User: The target is a bacterial coil containing protein: MSEEVIKELEQRMAEIETLKSELWEQGQYDPMMEAEYWDCQIVIKQMKEGDQADVSDLEQKKHNGMIAAQQQIHKAAQEKK
The starting design is a 66-residue minibinder: SEEALEELEAVAAAAEAEIEGVSRKRERRLLILRYLRVLRELAYKPGFDVYPLDFDDKVRIVITPQ

Predicted structure:
Amino acid sequence: MSEEVIKELEQRMAEIETLKSELWEQGQYDPMMEAEYWDCQIVIKQMKEGDQADVSDLEQKKHNGMIAAQQQIHKAAQEKK
Amino acid sequence: SEEALEELEAVAAAAEAEIEGVSRKRERRLLILRYLRVLRELAYKPGFDVYPLDFDDKVRIVITPQ
């Protein structure tokens, strides 16, 4: 049961790595894919080690991606009109 | 198109409501990850970007044209 969820998340992480490479070749960066990648790792670690697992480093990396995403949205909203 | 954006916004609103009802952090994260896959799949052909912003106590799903 939980092994199936872990496999699903690991597959998504691999998909994100491929998409990041494609975006990088186009000179693009998607901070939401970064945040998603680290969220996948957080959940996998918690399922393997328990909800008390130390995920503070991973949460910081996710948070950095979320801040960058919010900045992109704010900038895009300013340029619309 | 306008119809595609309205459908995406409806799915996003439903997702936000469901996610808001989940109090356990790990389950909330998993639900957000699953909705992100659904929303990105729906947004691909019409050409929209999806940003599920998940700060600790709120989630906001932002949809923008590419």
Where do they meet?

Advisor: Everything here, structures and binding outcomes alike, is a computer prediction rather than a measurement. The site is mostly helical. The binder's second helix lies against target V5, C40 and V43, with arginines reaching acidic target residues such as E8, D39 and E59. Its first strand covers target M32, K62, M66 and I73.

User: Each round is compared with the parent, the best design so far. Binder L33 touches target E36, D39 and C40, and binder P52 touches target M32. How does L33K+P52E change affinity?

Advisor: It probably lowers it, and no reliable pose emerges. Either new charge may be awkward to bury, but their effects can't be separated.

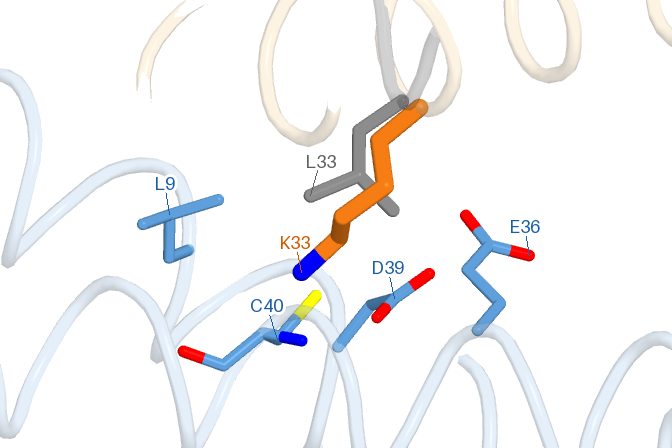
L33K is overlaid on the parent's pose, with the old side chain gray, the new one orange, and target L9, E36, D39 and C40 blue. Only one of the repeated predictions is pictured each time, with dashes for its possible hydrogen bonds; a bond that most other predictions lack is treated as absent in the text.

User: Binder R29 forms salt bridges with target D39 and E59 and rests on target I42 and V43. Is R29Y likely to gain or lose affinity?

Advisor: Likely to lose it. The binder's placement becomes uncertain, plausibly because a neutral ring cannot replace those bridges.

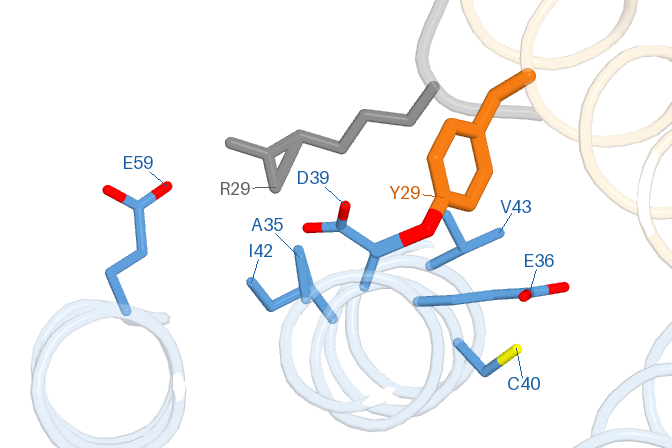
R29Y is shown with target residues including D39, I42, V43 and E59.

User: Is P52A, at the strand position touching target M32, likely to harm binding?

Advisor: No, it is likely beneficial, and this becomes the parent. A52 only grazes target M32, while several contacts shift elsewhere. Replacing proline may relax the strand and restore a backbone hydrogen bond donor.

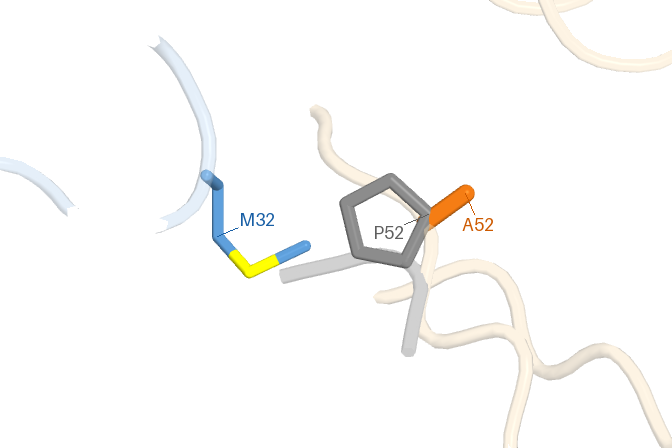
P52A is shown with target M32.

User: Binder L30 sits against target V5, L9 and V43. Could L30R cost some grip?

Advisor: Yes, the predicted grip loosens sharply, with no dependable pose. That nonpolar patch probably accommodates a long, charged side chain poorly.

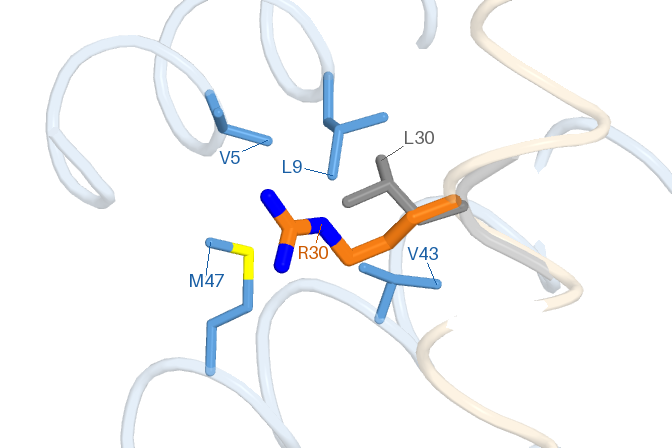
L30R is overlaid on the parent's pose beside target V5, L9, V43 and M47.

User: Binder L33 still contacts target E36, D39 and C40. Does L33I give the target a stronger partner?

Advisor: No, a much weaker one is predicted, without a settled pose. Isoleucine branches nearer the backbone and may fit this parent's helix differently, but no contacts are available to explain the loss.

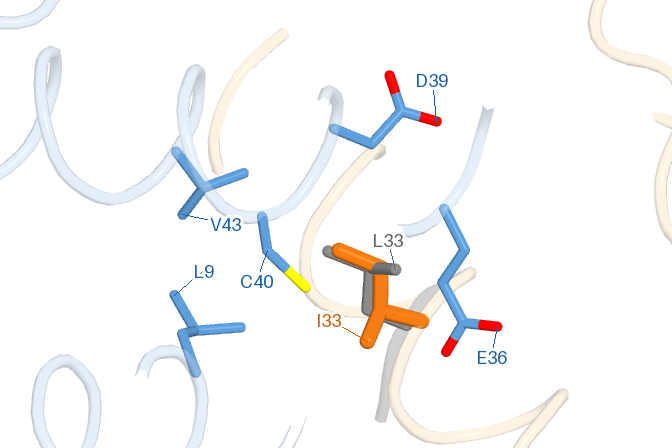
L33I appears with target L9, E36, D39, C40 and V43.

User: A helical turn from that leucine, binder R37 pairs with target E8. What does L33N+R37H do to affinity?

Advisor: It probably lowers it greatly, and the binding arrangement is unresolved. Lost nonpolar packing, a lost salt bridge or both could be responsible.

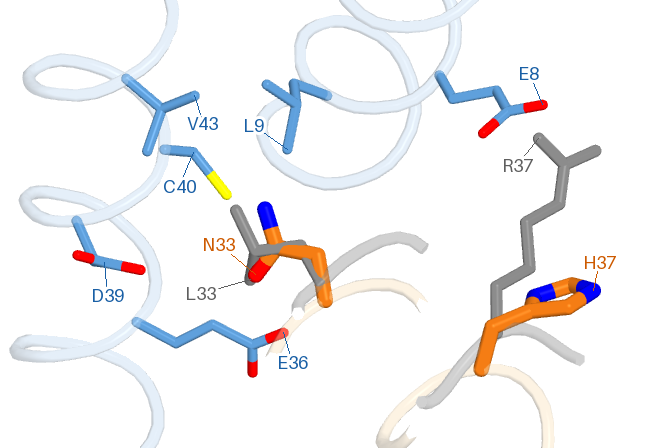
L33N+R37H appears with target residues including E8, E36, D39 and C40.

User: Binder Y35, in the second helix, and D57, in a loop, make no lasting target contact. Assess whether Y35L+D57G gains or loses affinity.

Advisor: It likely gains, and both changes join P52A in the parent. Neither new residue steadily touches the target, but binder L53 gains contact with target I73, and binder D54 a salt bridge with target K62. The effect seems indirect, and neither change can be credited alone.

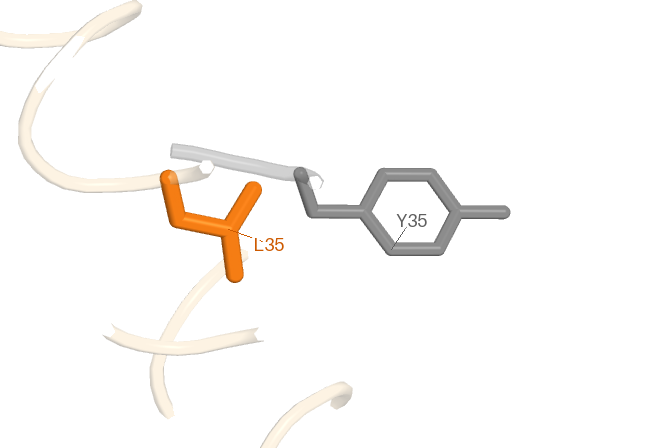
Y35L is shown with no target residue near enough to draw.

User: Binder A52 just brushes target M32 and M66. Is A52K likely to be harmful?

Advisor: Yes, likely very harmful, leaving no clear pose. Lysine may crowd the methionines or bring positive charge too near target K62.

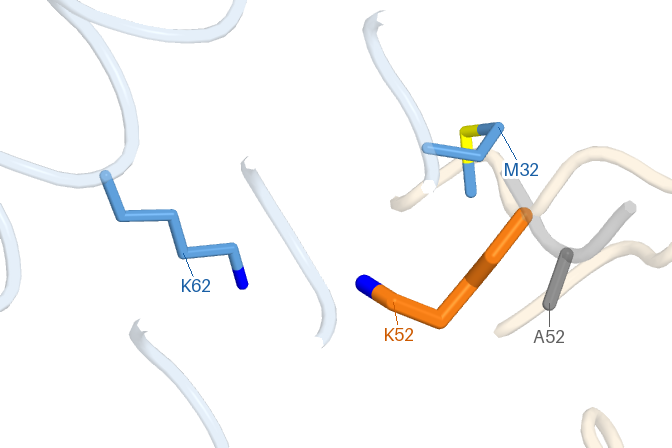
A52K is shown with target M32 and K62.

User: Binder R34, on the second helix, bridges to target E8. Could R34H weaken the grip?

Advisor: Yes, the modelled grip loosens greatly, and placement is unreliable. Histidine is shorter and mostly neutral, so it probably cannot keep that bridge.

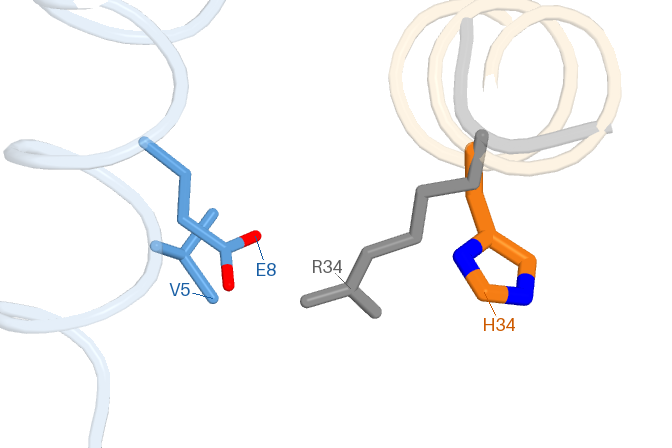
R34H appears with target V5 and E8.

User: Binder R37 now pairs with target E15, while binder D54 pairs with target K62 near the like-charged target D39. Does R37Y+D54Q make a stronger partner?

Advisor: No, a far weaker one is expected, with no trustworthy pose. Removing charge pairs from both helix and strand may explain it, though each change's share is unknown.

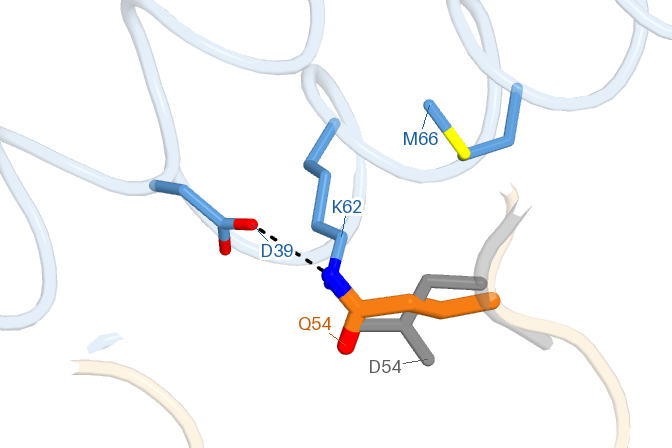
D54Q is shown with target D39, K62 and M66.

User: Binder R40 bridges to target E36 but lies near the positive target R12. How does R40V affect affinity?

Advisor: It probably lowers it steeply, and the pose is undetermined. Valine removes the repulsion, but may be too short to reach the target and is less suited to a helix.

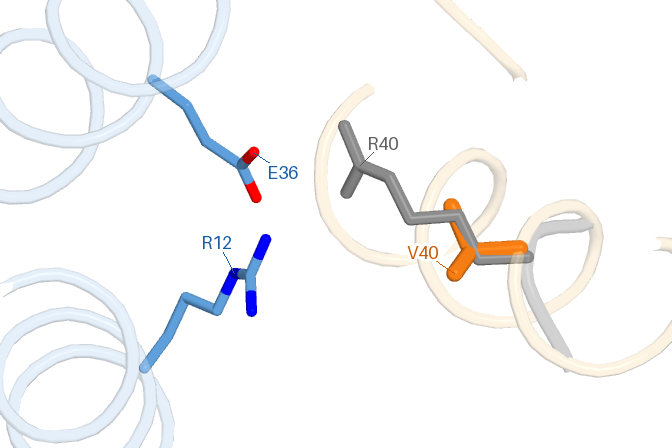
R40V is overlaid on the parent's pose beside target R12 and E36.

User: Binder L33 and R40 both contact target E36. Is L33H+R40D likely to gain or lose affinity?

Advisor: Likely to lose a great deal. No firm pose emerges. Aspartate could repel target E36, and histidine could disrupt the packing leucine supplies.

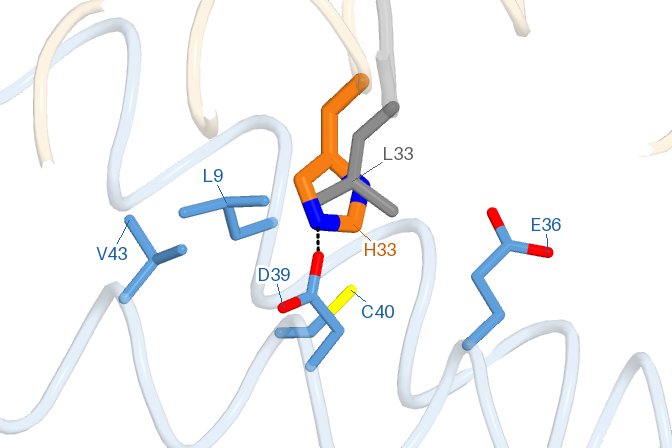
L33H appears with target L9, E36, D39, C40 and V43.

User: Binder L30 touches target V5 and L9, and binder Y51 leans on target M32. Is L30K+Y51L likely to hurt binding?

Advisor: Yes, likely severely, with no convincing placement. Lysine puts charge on the nonpolar patch as L30R does, although losing the strand's aromatic ring may also matter.

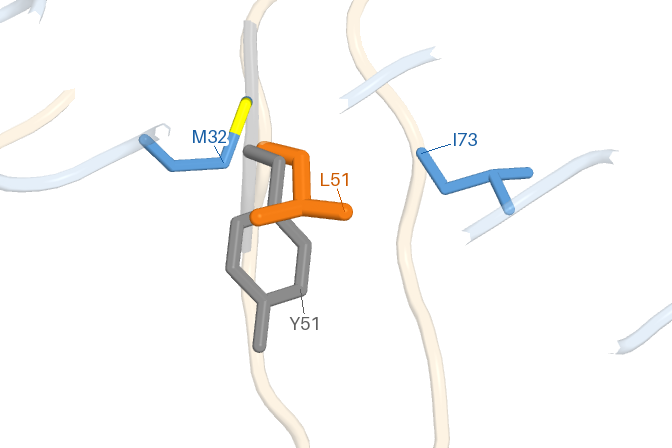
Y51L is overlaid on the parent's pose beside target M32 and I73.

User: Could R34N, replacing the arginine paired with target E8, cost some grip?

Advisor: Yes, the predicted grip loosens. N34 makes no persistent target contact, and binder L30 loses target L9. Together with R34H, this suggests the position needs reach and positive charge.

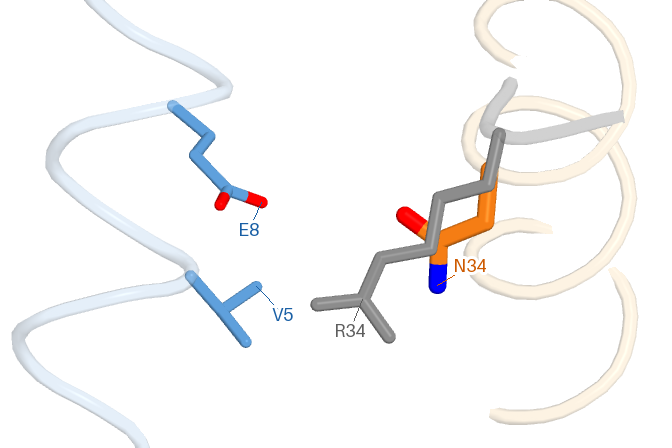
R34N is shown with target V5 and E8.

User: Binder R37 bridges to target E15, and binder L53 rests on target Q70 and I73. Is the R37L+L53A variant a stronger partner than the parent?

Advisor: No, it is predicted to be weaker. L37 touches target E8, A53 only skims target M32, and the pose shifts, breaking binder R34's bridge to target E8. Shortening both side chains may remove anchors that position the binder.

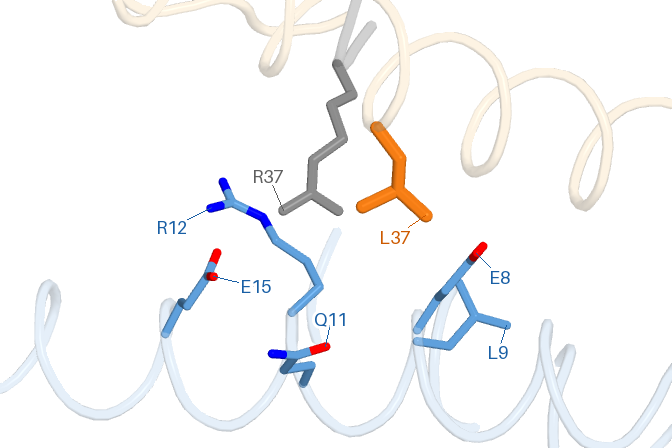
R37L appears with target E8, L9, Q11, R12 and E15.

User: Binder D54 pairs with target K62 beside target D39. How does D54Q alone change affinity?

Advisor: It probably lowers it. Q54 hydrogen bonds to both residues, but that apparently doesn't repay the lost salt bridge. The larger drop with R37Y+D54Q suggests that R37Y adds harm there.

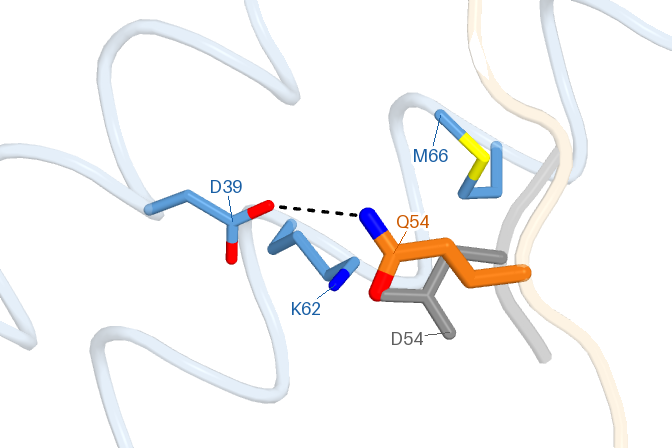
D54Q appears with target D39, K62 and M66.

User: Binder R29 still bridges to target D39 and E59, near target K62. Assess whether R29D gains or loses affinity.

Advisor: It likely loses heavily, with no reliable pose. Where tyrosine only removes the attraction to those acids, aspartate probably adds repulsion.

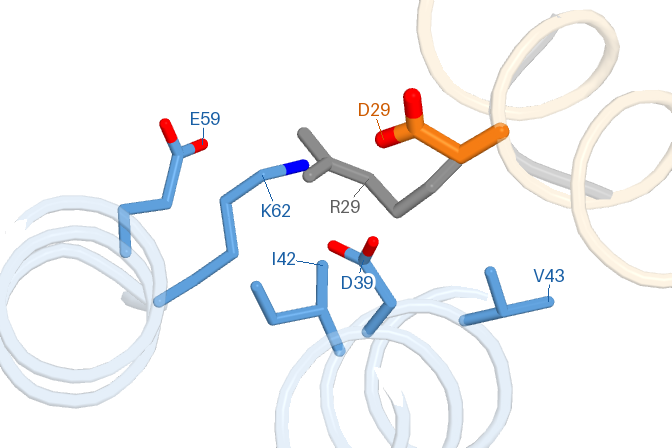
R29D is overlaid on the parent's pose beside target D39, I42, V43, E59 and K62.

User: Binder R40 pairs with target E36, and binder F55 lies across target H63, M66, I67 and Q70. Is R40Y+F55L likely to be harmful?

Advisor: Yes, likely very harmful, and the arrangement is uncertain. Tyrosine gives up the charge and leucine offers less surface than phenylalanine, so either could contribute.

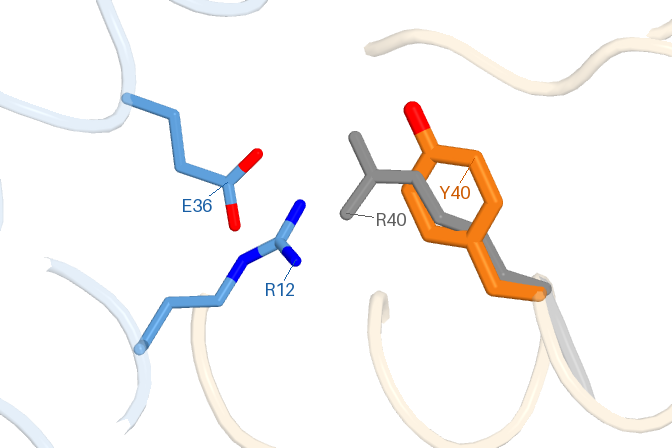
R40Y is overlaid on the parent's pose beside target R12 and E36.

User: In the current parent, binder L33 touches target E36, D39 and C40. Could L33I cost some grip here?

Advisor: No, the predicted grip tightens greatly, and the change is kept. I33 retains those contacts and adds target L9. Binder Y51 gains target A69 and Q72, and binder R37 settles against target R12, while binder R40 leaves target R12 and E36.

Isoleucine's branched shape may seat the helix better here. Yet the same change fares far worse before Y35L+D57G, so its value seems to depend on that background, though variability in the predictions could also contribute.

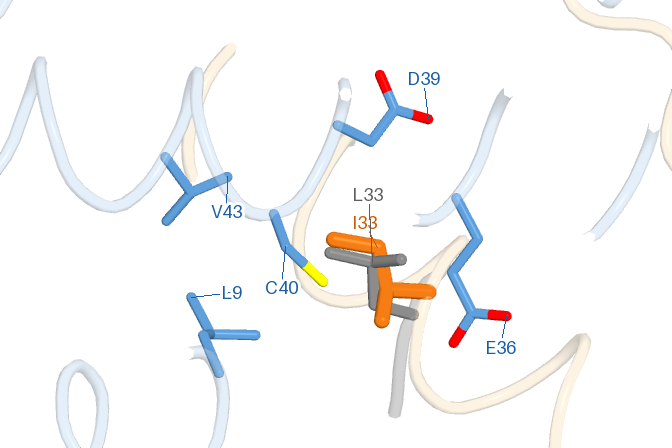
L33I is shown with target L9, E36, D39, C40 and V43.

User: Which design is best overall?

Advisor: The one carrying L33I+Y35L+P52A+D57G, which has a confidently modelled interface and far better predicted binding than the start: SEEALEELEAVAAAAEAEIEGVSRKRERRLLIIRLLRVLRELAYKPGFDVYALDFDGKVRIVITPQ

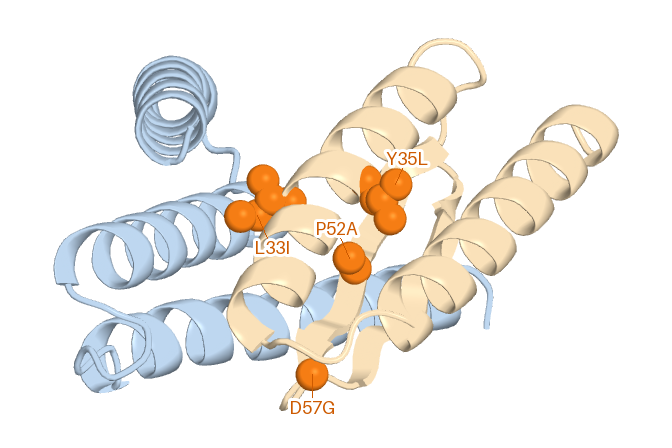
The final complex shows the target in pale blue and the binder in pale orange, with side chains that differ from the start as orange spheres.

User: What does this target want from a binder?

Advisor: The predictions favor a helix with a nonpolar center flanked by arginines. Binder L30 covers target V5 and L9, and binder I33, in this background, fits against target L9 and C40. Binder R29 pairs with target D39 and E59, binder R34 with target E8, and binder R40 finally with target D30. Binder R37 seems worth keeping, though it is never changed alone. Binder R24 and R26 pair with target D51 but are untested.

On the strand, they favor a small alanine at 52 and an acidic D54 facing target K62. Large binder residues Y51, L53 and F55 cover target M32 and the stretch from H63 to I73, though the case for keeping them rests on paired changes. Away from the contacts, Y35L+D57G is favored as a pair.

The predictions argue against putting charge at binder position 30 or lysine at 52, and against removing the charges at 29, 34, 40 or 54. Polar residues at 33 also fare poorly, though always alongside another change.